Tuning a minibinder against a bacterial 4Fe-4S dicluster domain-containing protein

Target sequence: MRKVLIAKYMSRCMGCMSCMFACARRVRKSLSVAKSAIRIKTKGGYSSGNMVADHCLGCEEPPCIPFCPEGALVKRKNGGIILKPDLCNGCKKCIEGCPVRAIFWDEEKKLPIFCIHCGNCVEFCPHKCLEIGEI

Starting binder, 92 residues: QHELEAKSFEEAKELLKRYLGKHFPIDDGVIDNMLKIYLIPDDLFKGKEVEVYQHFFYEKDGKKYKVEIYYKIKYNKNNKIEKLYIKHKIYN

Computed backbone of the complex, before any changes:
Amino acid sequence: MRKVLIAKYMSRCMGCMSCMFACARRVRKSLSVAKSAIRIKTKGGYSSGNMVADHCLGCEEPPCIPFCPEGALVKRKNGGIILKPDLCNGCKKCIEGCPVRAIFWDEEKKLPIFCIHCGNCVEFCPHKCLEIGEI
Amino acid sequence: QHELEAKSFEEAKELLKRYLGKHFPIDDGVIDNMLKIYLIPDDLFKGKEVEVYQHFFYEKDGKKYKVEIYYKIKYNKNNKIEKLYIKHKIYN
């Protein structure tokens, strides 16, 4: 059983960025969307109306883990990964290990940024596009 | 650019709703979330002035619009909003 962030209703999304601000604020004490573990983008430009959310899927067997030479990424109990930051050497190899490209990089701290499925962003979506689901 | 003086979350919310409501449809939940994000207690913005960019997409009469909103927020030494400046730009 996995307990992970699911972008279930993105057709409701208006692109307001609230989820990204909430995430960056919570995980990095920042208002920069570059510090957010969830990234909202248009697929085909804003006039297409197609909004997508890039975030860690919470894989049961995370393919990114073997890409870390220092063992800094470990399995999260309920799916996905957890970072041991003291072990991270800053090599960025984990980014290559994500098949959906949902590991981002904190250029200030030289650490990866990825969703830990905390659900904070869910509370800040005014159109209920996001949820924490059990799968 | 408009200066909005607010000494509380609810006052800032009402001033933002009045300003933004004059110019485009905006979801009250977006306004509430923005102010709630900035008022989460810690020392992050104590005594600072920050600039924030936000955008929305909306549809009116079959046409799609992008609104860009630029905030400049002054926090007092108690980590509360002291002054809020706002401007916007609309694209179709």

The target site ran from a loop at M14 to M17 across helical F21 and R25 to L31, flanked by Y46 to M51 and E123 to H127. The binder laid its first strand along the M14 loop and its second helix against F21 and F124, while the loop between those elements covered R25. All structures and binding changes here were computed, and none was checked by measurement.

Given I37F+P41T+F56L, the starting binder was predicted to bind worse. In helix 2, F37 reached target L31 but gave up F124 and a backbone hydrogen bond to R25. On strand 1, L56 only grazed target M14 and C16, where phenylalanine had packed, and loop residue T41 made no lasting contact. Either hydrophobic swap could have spoiled the fit.

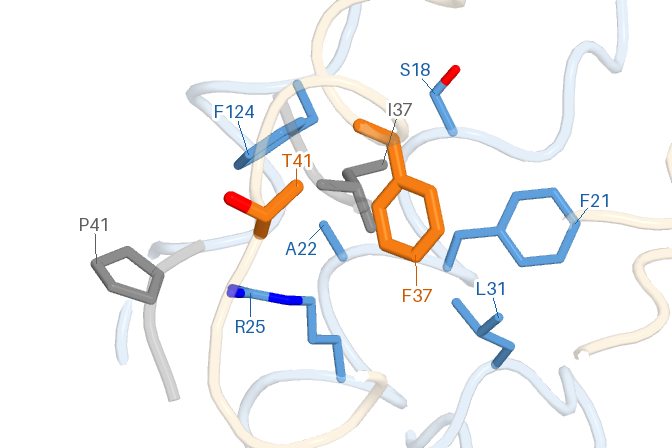
I37F+P41T near target F21, A22, R25, L31 and F124, with old side chains gray, new ones orange and target residues blue, as in all close-ups. Throughout, dashed lines are the polar contacts of just the one model drawn; only those that persist from model to model count as bonds in the text.

Our model estimated that F57K sharply diminished binding, leaving no reliable pose. F57, on strand 1, had shared a backbone hydrogen bond with target M14 and packed against M14, G15, T42, Y46 and M51. That largely nonpolar pocket probably suited a ring much better than a flexible, charged chain.

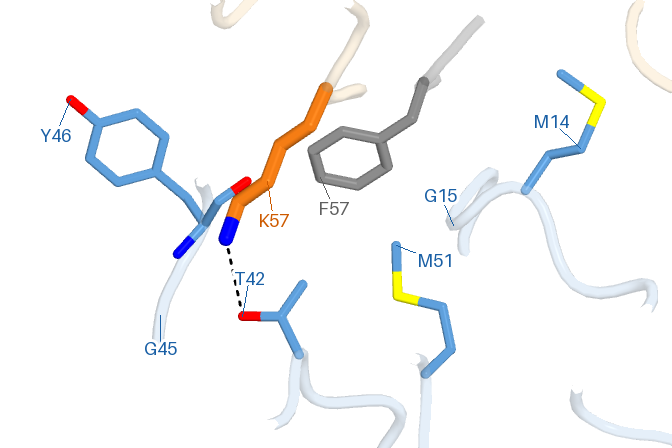
F57K with target M14, G15, T42, Y46 and M51.

Binding was evaluated for D27N+F45L, which hurt it badly in the prediction. These loop residues had worked at separate spots, D27 hydrogen-bonding to target H127 and F45 resting on R25 and L31. The variant could not be placed with confidence, so the lost charge and the lost ring both remained suspects.

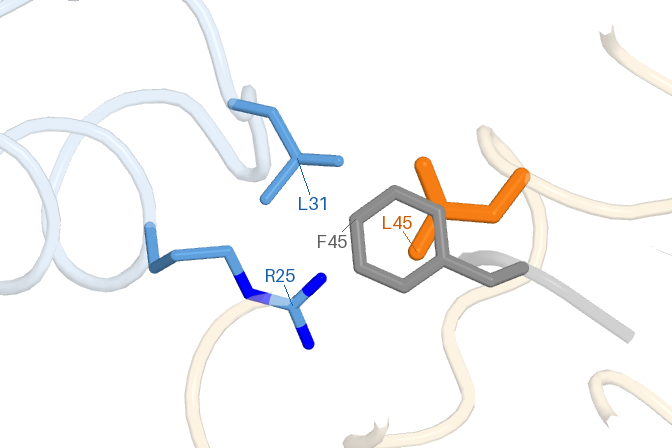
F45L with target R25 and L31.

K36R+Y91F seemed inconsequential for predicted binding and was not kept. In helix 2, arginine preserved lysine's packing on target F124 and added a hydrogen bond to the E123 backbone, without evident benefit. Position 91, on strand 3, only brushed target Y46 with either ring.

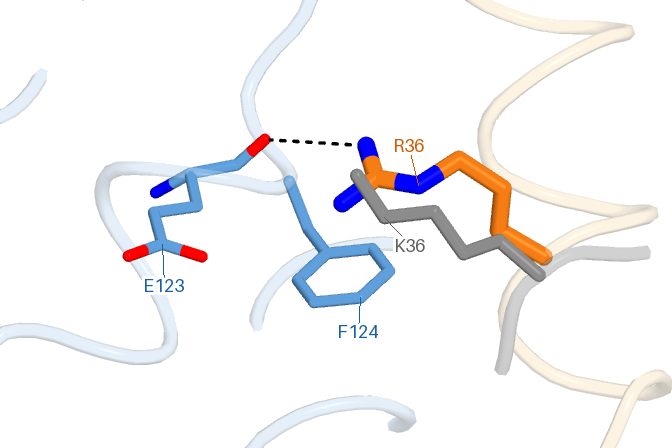
K36R with target E123 and F124.

With D27Y+V50F+V52L, the binder was expected to bind less well. Y27 lost the hydrogen bond to target H127. On strand 1, F50 gained packing on target L31, while L52 left F21 for L31 as well. Extra bulk around that leucine apparently did not repay the losses.

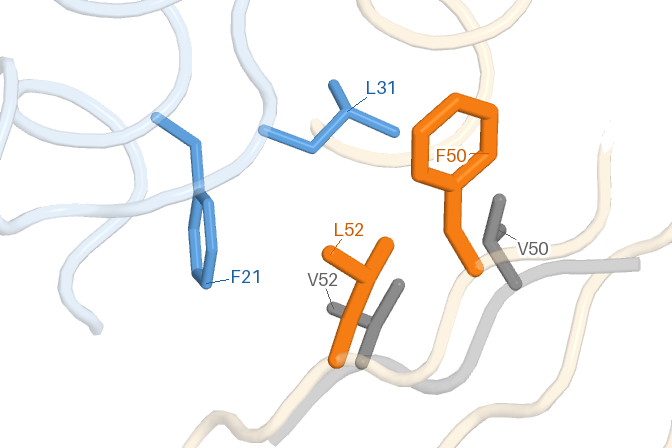
V52L+V50F with target F21 and L31.

The model estimated that Q54I greatly weakened binding, and no convincing complex emerged. From strand 1, Q54 had hydrogen-bonded to the backbone of target C16 while lying against F21. Isoleucine has no polar group to offer that backbone, a likely reason for the loss.

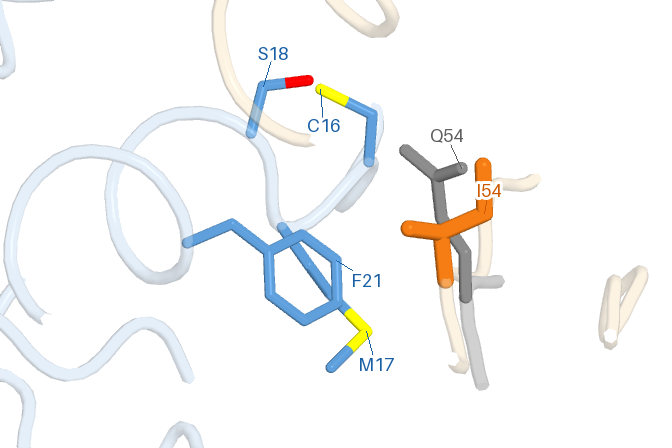
Q54I, laid onto the earlier design's pose, with target C16, M17, S18 and F21.

When evaluated, E3P+L44I helped predicted binding, and this became the working design. Position 3 had no lasting target contact, and I44 lay on target R25 and K29 just as leucine had. In helix 2, V30 shifted from target C16 to M14, and N33 from F124 to P126. The contacts did not show which edit helped, or why.

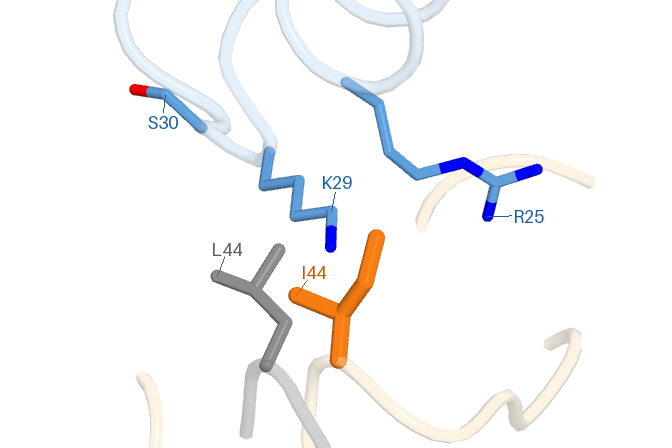
L44I with target R25, K29 and S30.

Placed in the working design, Y53S appeared unfavorable to modelled binding. The tyrosine on strand 1 had packed against target M17, which serine hardly reached, and binder I44 also slipped off R25. The ring may have covered the methionine or steadied the strand.

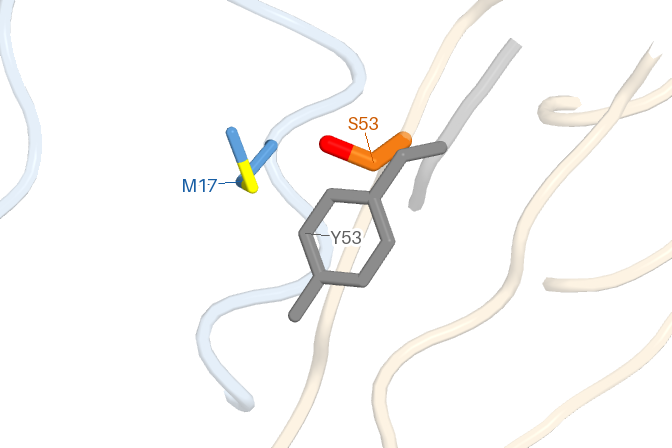
Y53S with target M17.

Given V52T+F57L, the working design was predicted to bind far worse. Position 52 made only glancing contact before and after. L57 kept the backbone hydrogen bond to target M14 and the packing on Y46, but lost G15 and M51. An underfilled pocket was the likelier cause, though the threonine could have contributed.

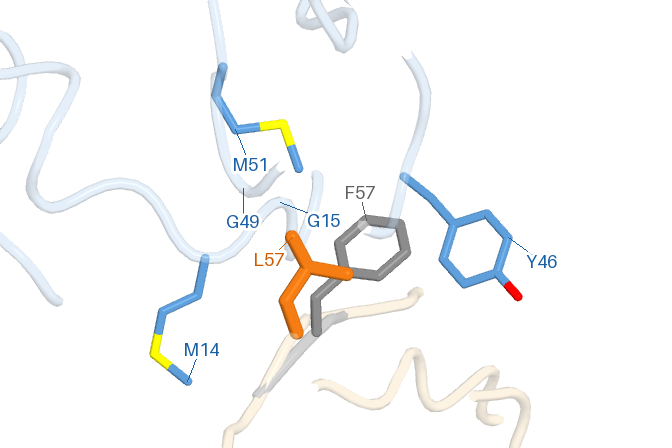
F57L with target M14, G15, Y46, G49 and M51.

By our model's estimate, H55S cut binding severely, and the pose became uncertain. H55, on strand 1, had hydrogen-bonded to the backbone of target G15 and packed on M17. Serine is also polar, but was presumably too short to do both jobs.

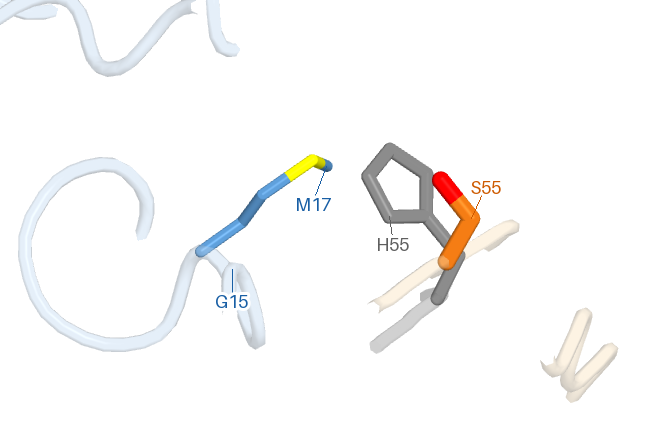
H55S with target G15 and M17.

Evaluation of G29S predicted better binding, and the edit was carried forward. Neither residue at this helix 2 position held a contact with the target, although binder I37 regained packing on R25. Replacing a flexible glycine may have steadied the helix, but the contacts alone did not establish that.

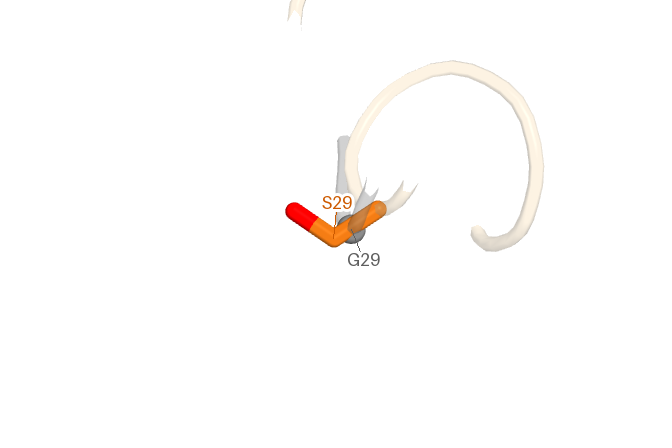
G29S, with no target residue close enough to be drawn.

D32E+Y38F+K83S looked favorable to computed binding, and all three edits entered the working design. Positions 32, in helix 2, and 83, on strand 3, had no stable target contacts. F38, also in helix 2, kept target L31 and added F21, so shedding the hydroxyl may have let the ring settle into that hydrophobic patch. Binder M34 gained target M14 and K64 gained G49, while Q54 took over M17 from Y53 and lost a hydrogen bond to S18. No single edit could be credited.

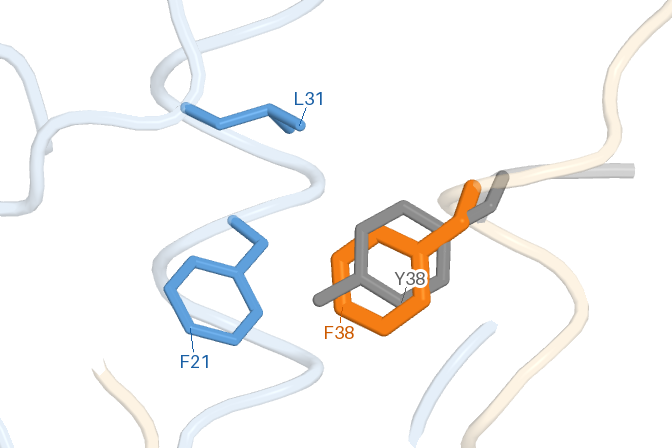
Y38F with target F21 and L31.

With F57I+K66F added, the binder was expected to bind much more weakly. I57 retained the backbone hydrogen bond to target M14 and the packing on M51, but lost G15, T42 and Y46. On strand 2, F66 lay against target S47, whereas lysine had lain against Y46. Both positions thus let go of Y46, which may have compounded the damage.

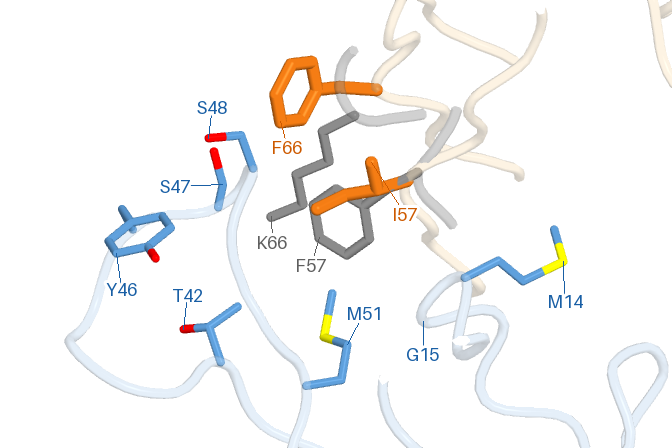
F57I+K66F with target M14, G15, T42, Y46, S47, S48 and M51.

The model estimated a steep drop in binding for I37Y+K64S, with no dependable pose. I37 had nestled among target F21, A22, R25 and F124, perhaps too snugly for a tyrosine. K64 had stretched from strand 2 across target S47 and G49 to hydrogen-bond with the S48 backbone, a reach serine lacks. Either change might have sufficed.

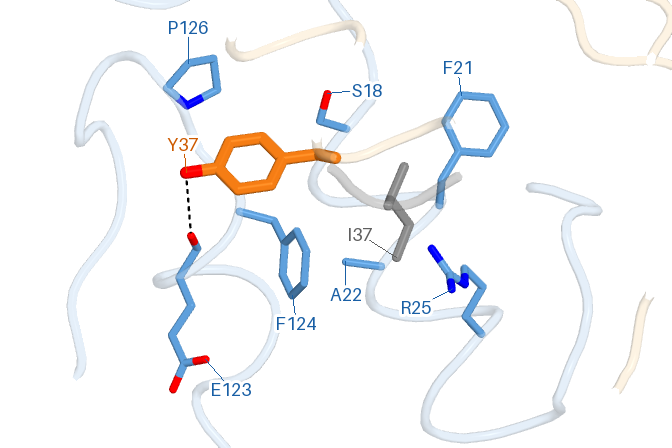
I37Y with target S18, F21, A22, R25, E123, F124 and P126.

Binding was computed for I44V+Q54M, which hurt it greatly. The shorter V44 kept target K29 but lost R25. M54 still lay on target F21 but lost M17 and the hydrogen bond to the C16 backbone, and neighboring H55 lost its bond to G15. Together with Q54I, this suggested that position 54 needed its amide.

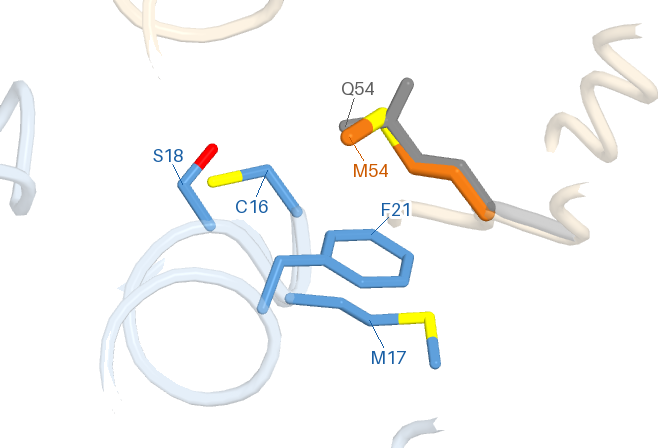
Q54M with target C16, M17, S18 and F21.

F57M, placed in the working design, appeared strongly unfavorable to predicted binding. Methionine kept the backbone hydrogen bond to target M14 and packed on Y46 and M51, yet lost G15 and T42. Binder Q54 and K64 also lost packing. Since this edit stood alone, it argued that hydrophobicity was not enough and that the pocket preferred the broad, flat ring.

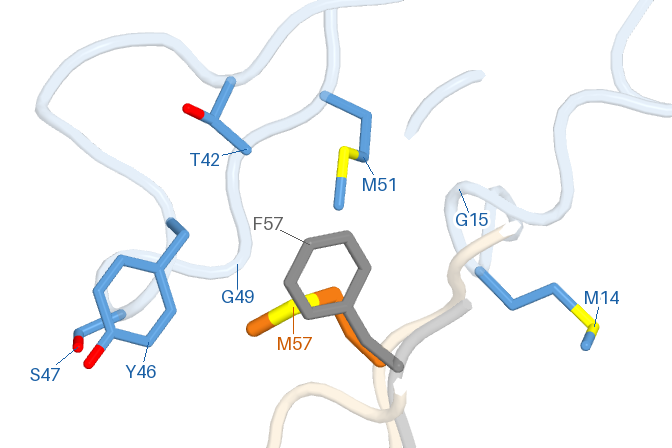
F57M with target M14, G15, T42, Y46, S47, G49 and M51.

The best design overall carried E3P+G29S+D32E+Y38F+L44I+K83S. It was predicted to bind far better than the start, with a confidently modelled interface.

Final binder: QHPLEAKSFEEAKELLKRYLGKHFPIDDSVIENMLKIFLIPDDIFKGKEVEVYQHFFYEKDGKKYKVEIYYKIKYNKNNKIESLYIKHKIYN

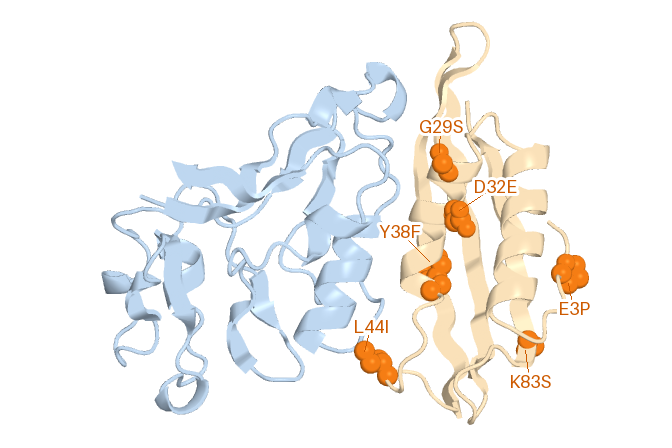
The final complex, with the target pale blue, the binder pale orange and side chains that differ from the start as orange spheres.

For this target, the predictions favored a binder strand along M14 to M17, with phenylalanine at 57 filling the pocket by Y46 and M51, and glutamine at 54 and histidine at 55 hydrogen-bonding to the target backbone. They disfavored charged or aliphatic residues at 57, nonpolar ones at 54, and serine at 53 or 55.

On less direct evidence, from combined edits and the final pose, they favored isoleucine over an aromatic at binder position 37, phenylalanines at 38, 45 and 56 on the target's hydrophobic patches, and long lysines at 64 and 66 along target Y46 to G49. Target R25 was best served by isoleucine at 44 and a salt bridge from binder D42. Designs that replaced binder D27 or added bulk at 50 and 52 fared worse. The predicted gains came from leaving the central contacts intact, making conservative swaps beside them and editing positions off the interface, such as serine for glycine at 29.